Designing a minibinder against RuvC

The target is the bacterial crossover junction endodeoxyribonuclease RuvC.

Target sequence: MILGIDPGVRKLGYALIKPDNTIVDAGILLQDQKSPTREDQFTRIIQIYDFFEKLIKKHKIQTMCMEKLFFTKFNQNNAEFVYGLRGTLMMLFLKHNIKIKELTPIEVKKYITGTGKAEKHLVQKMVMKIFGLQEMPEYNDAADALAMAYIANKIK

Starting binder sequence: SLRIFRFYSEDGWYVFELQDDSGREYTARVRIEGSDATVEFEGDPPRSSEADARAVEAARRLVLASD

Here is the predicted structure of the unmutated complex.
């Protein structure tokens, strides 16, 4: 199975798909606190780690795909959280012998729309169309993670 | 508006974790067998024919996505 992860400050999107693009488990892990403390961020990292460890134990995951960050404009606190979370997840998957693929935002846009300059909502709309979900706006939160999983499944 | 924040399949059921505009969370389990659909809710769902129909439609979209 292929796992896509789209880590953000408040939302972490994920999507687990089979090689035939069957959706097995997808959604978001939401930070619902408006102004989380540093301790809240540590607790969140643990909760995310535990969630994915359970997912790894339940399913045979061959590849995890995550967005590659070259540069970010997060404030310093949020940048430290996101990079720390990314490093934690990479170590978790590597220790379970799961291959890691990274895609830049430009590569995602190019693979899905044919241009690296596409707006994000167009990428999301096209991914939803690829999965036949475009008439169900309730799936929008998982769209970026579905994009990662879909592309990783195609590029071998 | 009703928000799906997680969806997965388990033992022939499609499972949706949902949140309404008031922040109430519940789970919808849908089994699809050809043209027939069975819907079961857990938690404190807004029970209605509309909620049932949306859960079935969501599950049928996941079936189509596997083709």
């Amino acid at each position: 199975m292929i796992l896509g992860i789209d880590p953000g400050v408040r939302k972490l999107g994920y999507a687990l798909i089979k090689p035939d693009n069957t959706i097995v488990d997808a959604g978001i892990l939401l930070q619902d606190q408006k102004s989380p403390t540093r301790e809240d961020q540590f607790t969140r990292i643990i909760q995310i780690y535990d969630f994915f460890e359970k997912l790894i134990k339940k399913h045979k995951i061959q590849t995890m795909c995550m967005e590659k960050l070259f540069f970010t404009k997060f404030n310093q606190n949020n940048a430290e959280f996101v990079y720390g979370l990314r490093g934690t997840l990479m170590m978790l998957f590597l220790k379970h012998n799961i291959k890691i693929k990274e895609l830049t935002p430009i590569e995602v846009k190019k693979y899905i729309t044919g241009t690296g300059k596409a707006e994000k909502h167009l990428v999301q709309k096209m991914v939803m169309k690829i999965f036949g979900l475009q008439e169900m706006p309730e799936y929008n939160d998982a769209a970026d993670a579905l994009a990662m999983a879909y592309i990783a499944n195609k590029i071998k | 508006s009703l928000r799906i924040f997680r969806f997965y399949s388990e033992d022939g059921w499609y499972v949706f974790e949902l949140q309404d505009d008031s922040g109430r969370e519940y789970t919808a389990r849908v089994r699809i067998e050809g043209s027939d659909a069975t819907v079961e809710f857990e938690g404190d769902p807004p029970r209605s024919s509309e909620a049932d129909a949306r859960a079935v439609e969501a599950a049928r979209r996941l079936v189509l996505a596997s083709d």

Every structure and every effect on binding described here comes from computation, not from experiment.

1. What does p.Arg61Leu do to the starting design, whose helix residue Arg61 rests against target Glu135 and forms a salt bridge with it? The variant is a poorer predicted binder, and the start remains the running best. It cannot be placed reliably on the target, so its contacts are unknown, but losing the charge pair is a plausible cause.

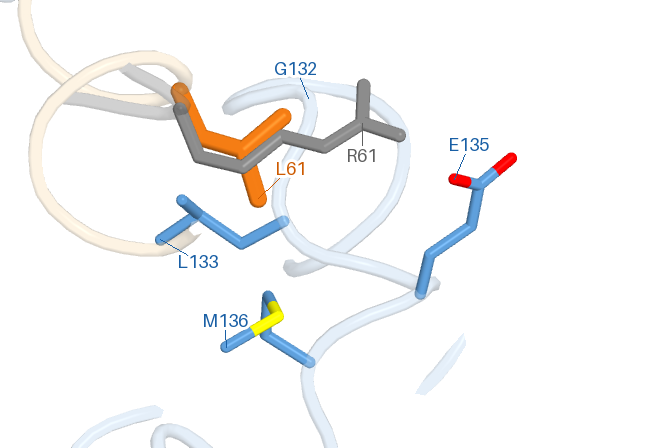
The p.Arg61Leu variant laid onto the earlier design's pose, with the old side chain gray, the new one orange and target Gly132, Leu133, Glu135 and Met136 blue. Throughout, dashed lines are the polar contacts of just the one model drawn; the description keeps to bonds found in a majority of the models.

2. Tyr8, on the binder's first strand, lies against target Asp25, so how does p.Tyr8Asn fare? Predicted binding is reduced, and Tyr8 stays. No dependable arrangement of the complex emerges; the small amide may be unable to replace the ring's broad surface.

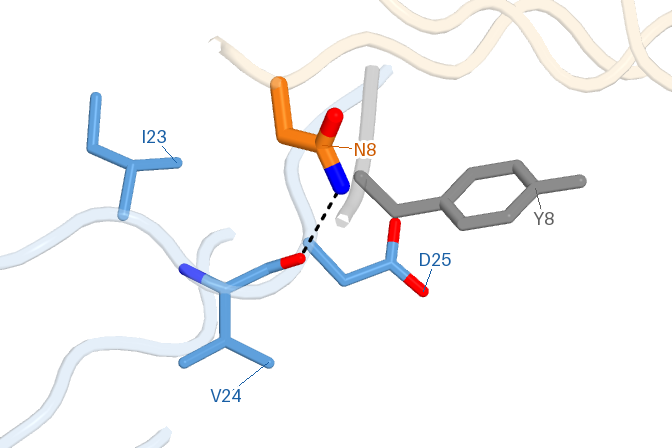
The p.Tyr8Asn mutation with target Ile23, Val24 and Asp25.

3. What follows from p.Leu62Ile, at a helix position that touches target Ile23? This variant is expected to be a weaker binder and is dropped. Its placement is uncertain, but isoleucine branches next to the backbone, which may suit the helix less well.

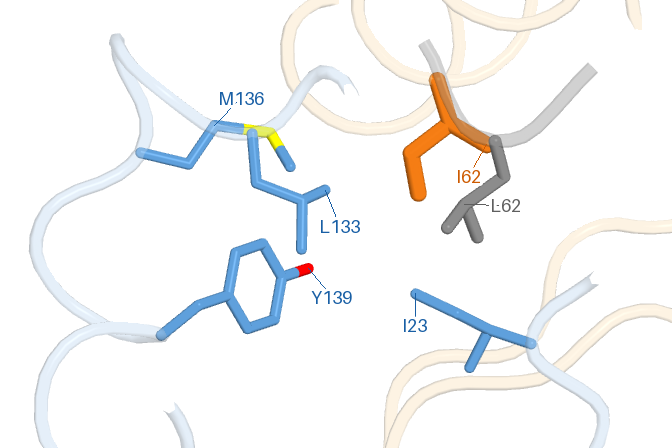
The p.Leu62Ile mutation with target Ile23, Leu133, Met136 and Tyr139.

4. How does p.Glu10Asp affect the design, given that first-strand Glu10 only grazes target Lys58? It is predicted to destabilize the complex, so Glu10 is retained. The variant has no trustworthy modelled position, and the faint original contact does little to explain the result.

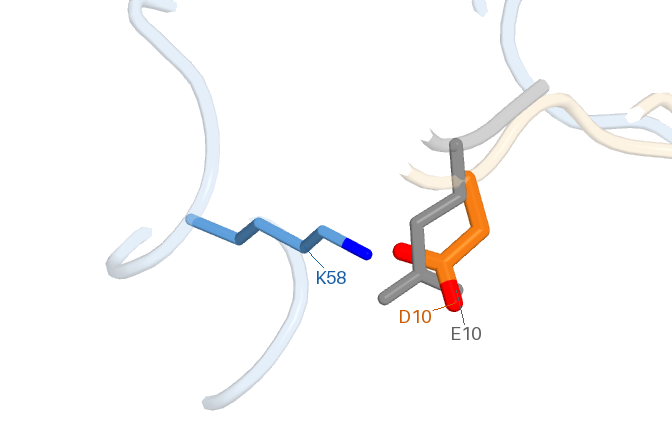
The p.Glu10Asp mutation with target Lys58.

5. Arg54 in the binder's helix makes a salt bridge with target Glu138; what happens with p.Arg54Ala? Predicted binding is reduced, and the mutation is set aside. Where this variant sits is unclear, although alanine's inability to pair with glutamate probably contributes.

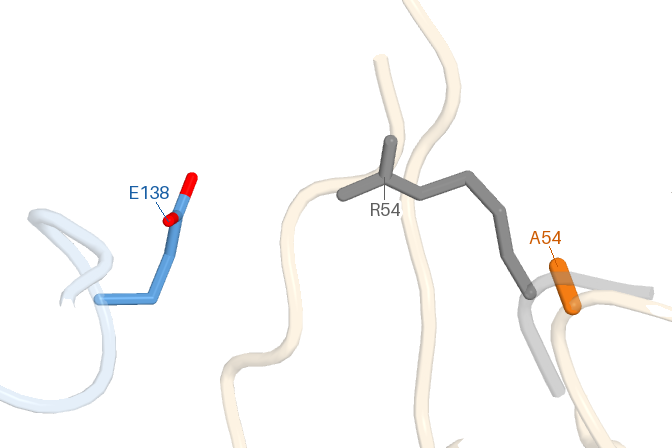
The p.Arg54Ala mutation with target Glu138.

6. What is the effect of p.Arg6Phe, where the first-strand arginine hydrogen-bonds to target Tyr14 and forms a salt bridge with target Asp25? The result is a poorer predicted binder, leaving the start as the running best. Its contacts cannot be assigned with confidence, but a phenyl ring can supply neither polar interaction, which likely matters.

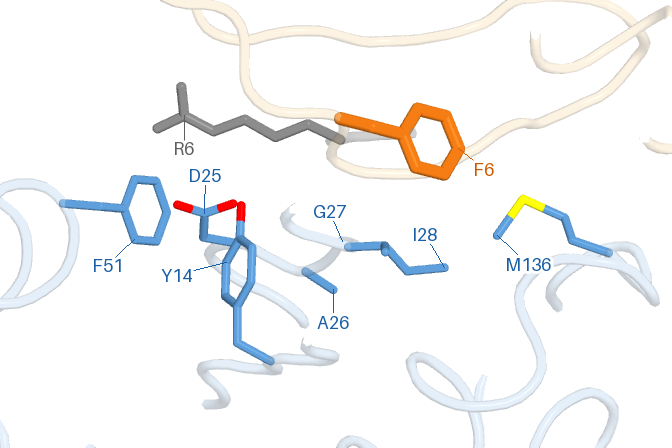
The p.Arg6Phe mutation with target Tyr14, Asp25, Ile28 and Phe51 among the residues drawn.

7. Helix residue Ala58 hydrogen-bonds through its backbone to target Tyr139; what does p.Ala58Leu bring? Predicted binding is greatly improved, and the variant becomes the running best. Leu58 keeps that bond and nestles against target Met136 and Tyr139, probably covering nonpolar surface that alanine cannot reach. Elsewhere, binder Phe5 and Arg61 gain contact with target Leu30 and Leu133, respectively. Binder Arg3 is no longer near the like-charged target Lys11, and binder Ser66 leaves target Thr22.

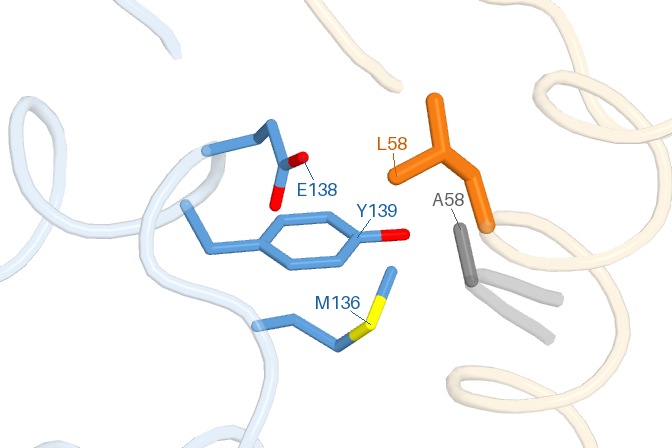
The p.Ala58Leu mutation with target Met136, Glu138 and Tyr139.

8. With Leu58 in place, how does p.Tyr8Lys fare, replacing the ring that lies against target Asp25? The variant is expected to be a much weaker binder and is discarded. Lys8 still touches Asp25 but forms no salt bridge, and binder Arg61 loses target Leu133. Taken with the asparagine result, this suggests that the ring matters more than polarity or a complementary charge.

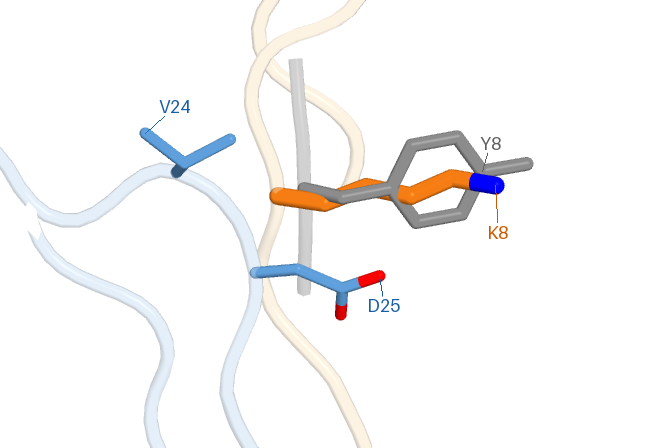
The p.Tyr8Lys mutation with target Val24 and Asp25.

9. First-strand Phe7 sits against target Ile23, Ala26 and Tyr139 and shares a backbone hydrogen bond with Ala26; what comes of p.Phe7Met? Predicted binding is reduced, so Phe7 stays. Met7 keeps the bond and touches Ala26 and Tyr139 but not Ile23, while binder Arg3 again approaches target Lys11. The slimmer side chain probably fills this hydrophobic site less completely.

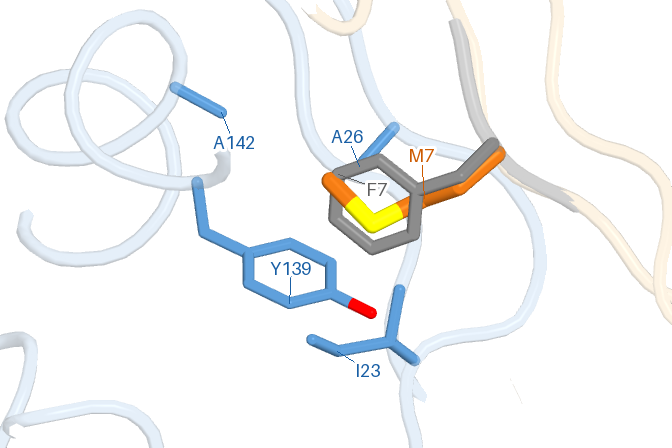
The p.Phe7Met mutation with target Ile23, Ala26, Tyr139 and Ala142.

10. What about p.Phe7Ile, replacing the same ring amid target Ile23, Ala26 and Tyr139? This is a far poorer predicted binder and is not kept. The binder shifts, and Ile7 retains the backbone bond but now leans on target Met136 and Tyr139. Binder Arg3 loses its salt bridge to target Asp141, and binder Ile4 and Arg6 part from target Glu138 and Phe51, although the end of the helix gains contacts. Isoleucine seems unable to span the site as the ring does.

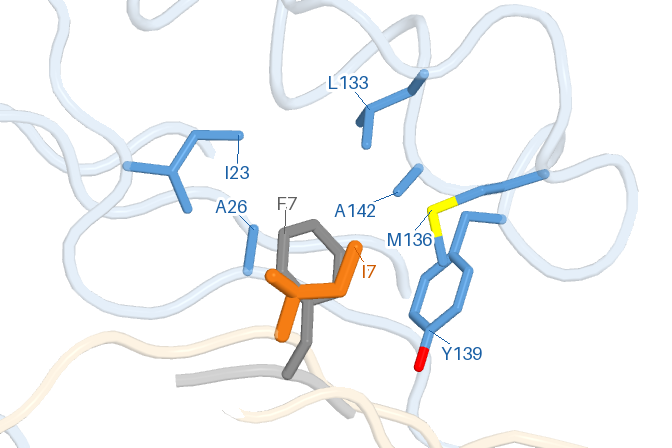
The p.Phe7Ile mutation with target Ile23, Ala26, Leu133, Met136, Tyr139 and Ala142.

11. Binder Leu58 contacts target Met136 and Tyr139, with its backbone bonded to the latter; how does p.Leu58Val compare? It is predicted to destabilize the complex severely, and Leu58 remains. No reliable binding geometry is found. Valine, like alanine, may be too short here, and it is also less at home in a helix.

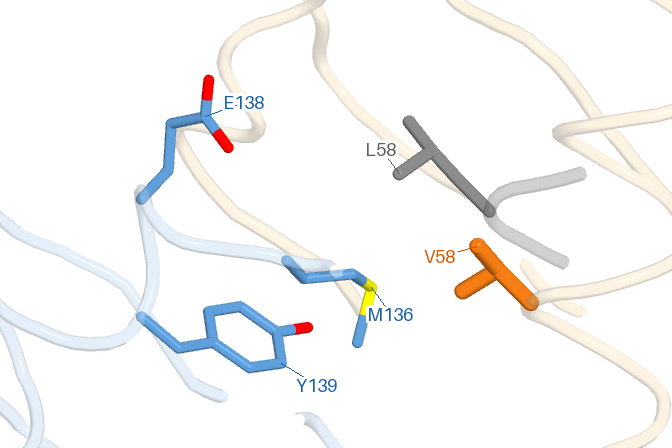
The p.Leu58Val mutation with target Met136, Glu138 and Tyr139.

12. What does p.Phe5Met do, where first-strand Phe5 touches target Ile28 and Leu30 and pairs its backbone with Ile28? The variant is a better predicted binder and becomes the running best, carrying Met5 and Leu58. Met5 preserves these contacts. Binder Ile4 gains a backbone hydrogen bond with target Glu138, which Leu58 now touches too, and binder Arg3 nears target Lys11. Binder Glu57 and Leu58 lose target Met136, and binder Arg61 loses target Leu133. Removing the rigid ring may let the strand settle more favorably.

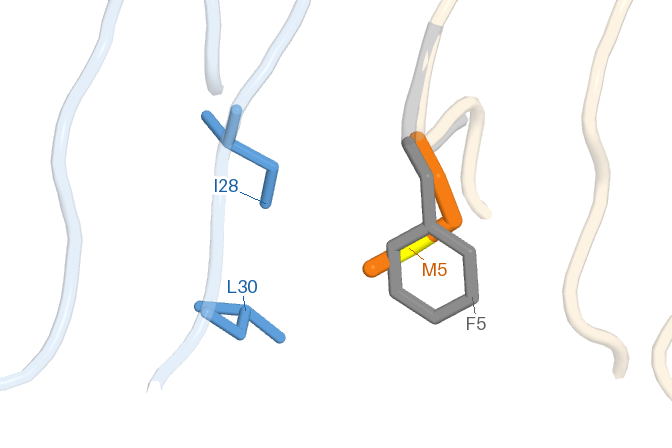
The p.Phe5Met mutation with target Ile28 and Leu30.

13. On this new background, where Phe7 still meets target Ile23, Ala26 and Tyr139, how does p.Phe7Ile turn out? Predicted binding is sharply reduced, and the running best stands. Ile7 keeps only its packing and backbone bond with Ala26, while the binder's Leu58 side chain comes away from Tyr139. Again, the ring's reach appears to be what is missing.

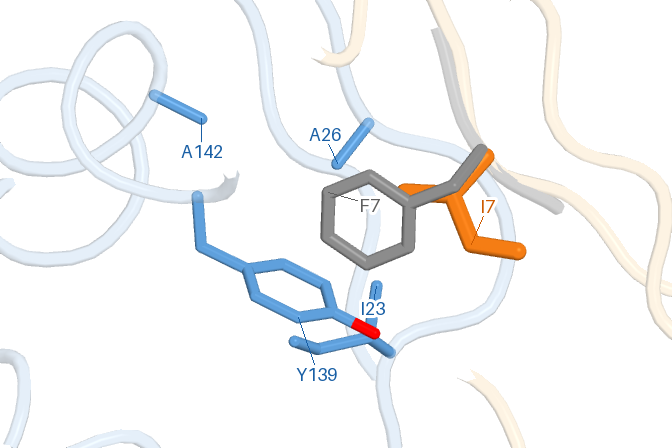
The p.Phe7Ile mutation with target Ile23, Ala26, Tyr139 and Ala142.

14. Binder Met5 lies along target Ile28 and Leu30, its backbone bonded to Ile28; what results from p.Met5Val? Predicted binding is essentially unchanged, and Met5 is carried forward. Val5 keeps the backbone bond but gives up the packing, while binder Arg3 now touches Leu30. Side-chain contact from position 5 may therefore be dispensable, perhaps because valine suits a strand or because Arg3 compensates.

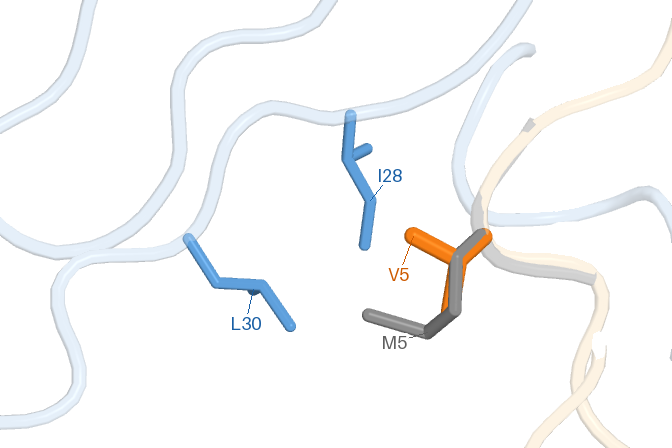
The p.Met5Val mutation with target Ile28 and Leu30.

15. How does the complex respond to p.Arg54Pro, at the helix residue that forms a salt bridge with target Glu138? The variant is expected to be a far weaker binder, so Arg54 stays. Pro54 makes no consistent target contact. Binder Phe7 loses its packing against target Ala26, binder Phe16 leaves target Tyr139, and binder Leu58 loses its bond to that tyrosine, although the helix gains contacts with target Glu135 and Met136. Like alanine, proline removes the charge, and it probably distorts the helix as well.

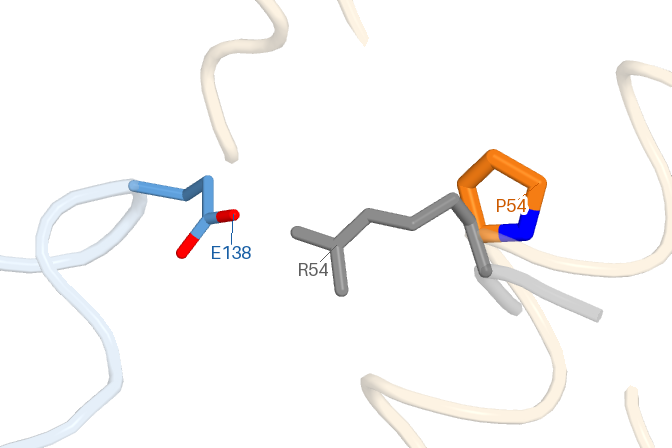
The p.Arg54Pro mutation with target Glu138.

16. In the running best, helix residue Leu62 rests on target Tyr139; what is the effect of p.Leu62Val? Predicted binding is reduced, and leucine is retained. Val62 still touches Tyr139, so the contacts do not explain the difference; valine's lower helix preference might.

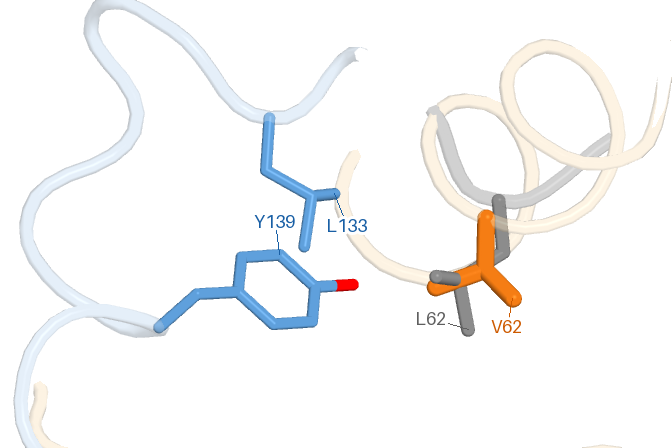
The p.Leu62Val mutation with target Leu133 and Tyr139.

17. What happens with p.Leu62Ile, now that the leucine it replaces lies against target Tyr139? The variant is a poorer predicted binder and is not adopted. Ile62 also keeps that contact. Since isoleucine matches leucine in size, the branching beside the backbone that it shares with valine is the likelier drawback.

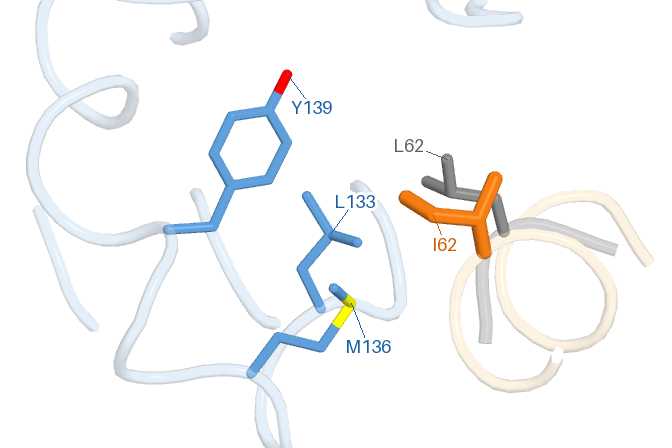
The p.Leu62Ile mutation with target Leu133, Met136 and Tyr139.

The best design overall is p.Phe5Met/p.Ala58Leu, a far better predicted binder than the start, with a confidently modelled interface.

Final binder sequence: SLRIMRFYSEDGWYVFELQDDSGREYTARVRIEGSDATVEFEGDPPRSSEADARAVELARRLVLASD

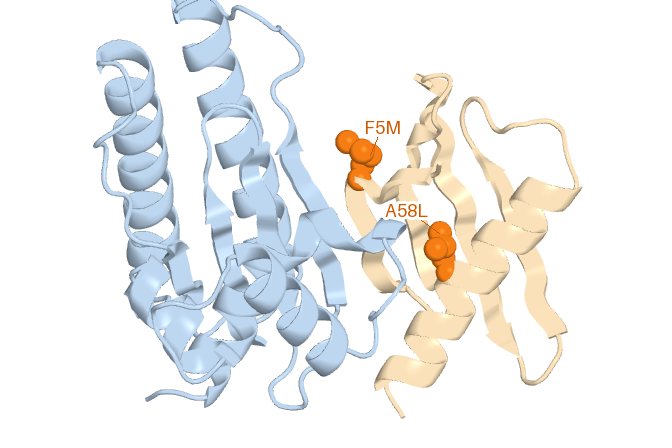
The whole final complex, with the target pale blue, the binder pale orange and the side chains that differ from the start as orange spheres.

The predictions favor a binder whose first strand pairs its backbone with target Ile28, Ala26 and Val24 through positions 5, 7 and 9, while hydrophobic side chains gather around target Tyr139. Binder position 7 does best with phenylalanine, spanning target Ile23, Ala26 and Tyr139. Helix positions 58 and 62 do best with leucine, and Leu58 brings the largest predicted gain. At position 5, methionine is preferred to phenylalanine, and valine serves about as well as methionine.

Around this core, the predictions favor arginines at binder positions 6 and 54, paired with target Asp25 and Glu138, and at 61, which in the final model hydrogen-bonds to the backbone of target Gly132 and Gln134. They also favor keeping binder Tyr8 against target Asp25, and binder Glu10, which ends up in a salt bridge with target Lys58. The changes to avoid are removing those arginines, shortening Glu10, replacing the rings at 7 and 8, and putting proline at 54, valine at 58, or valine or isoleucine at 62.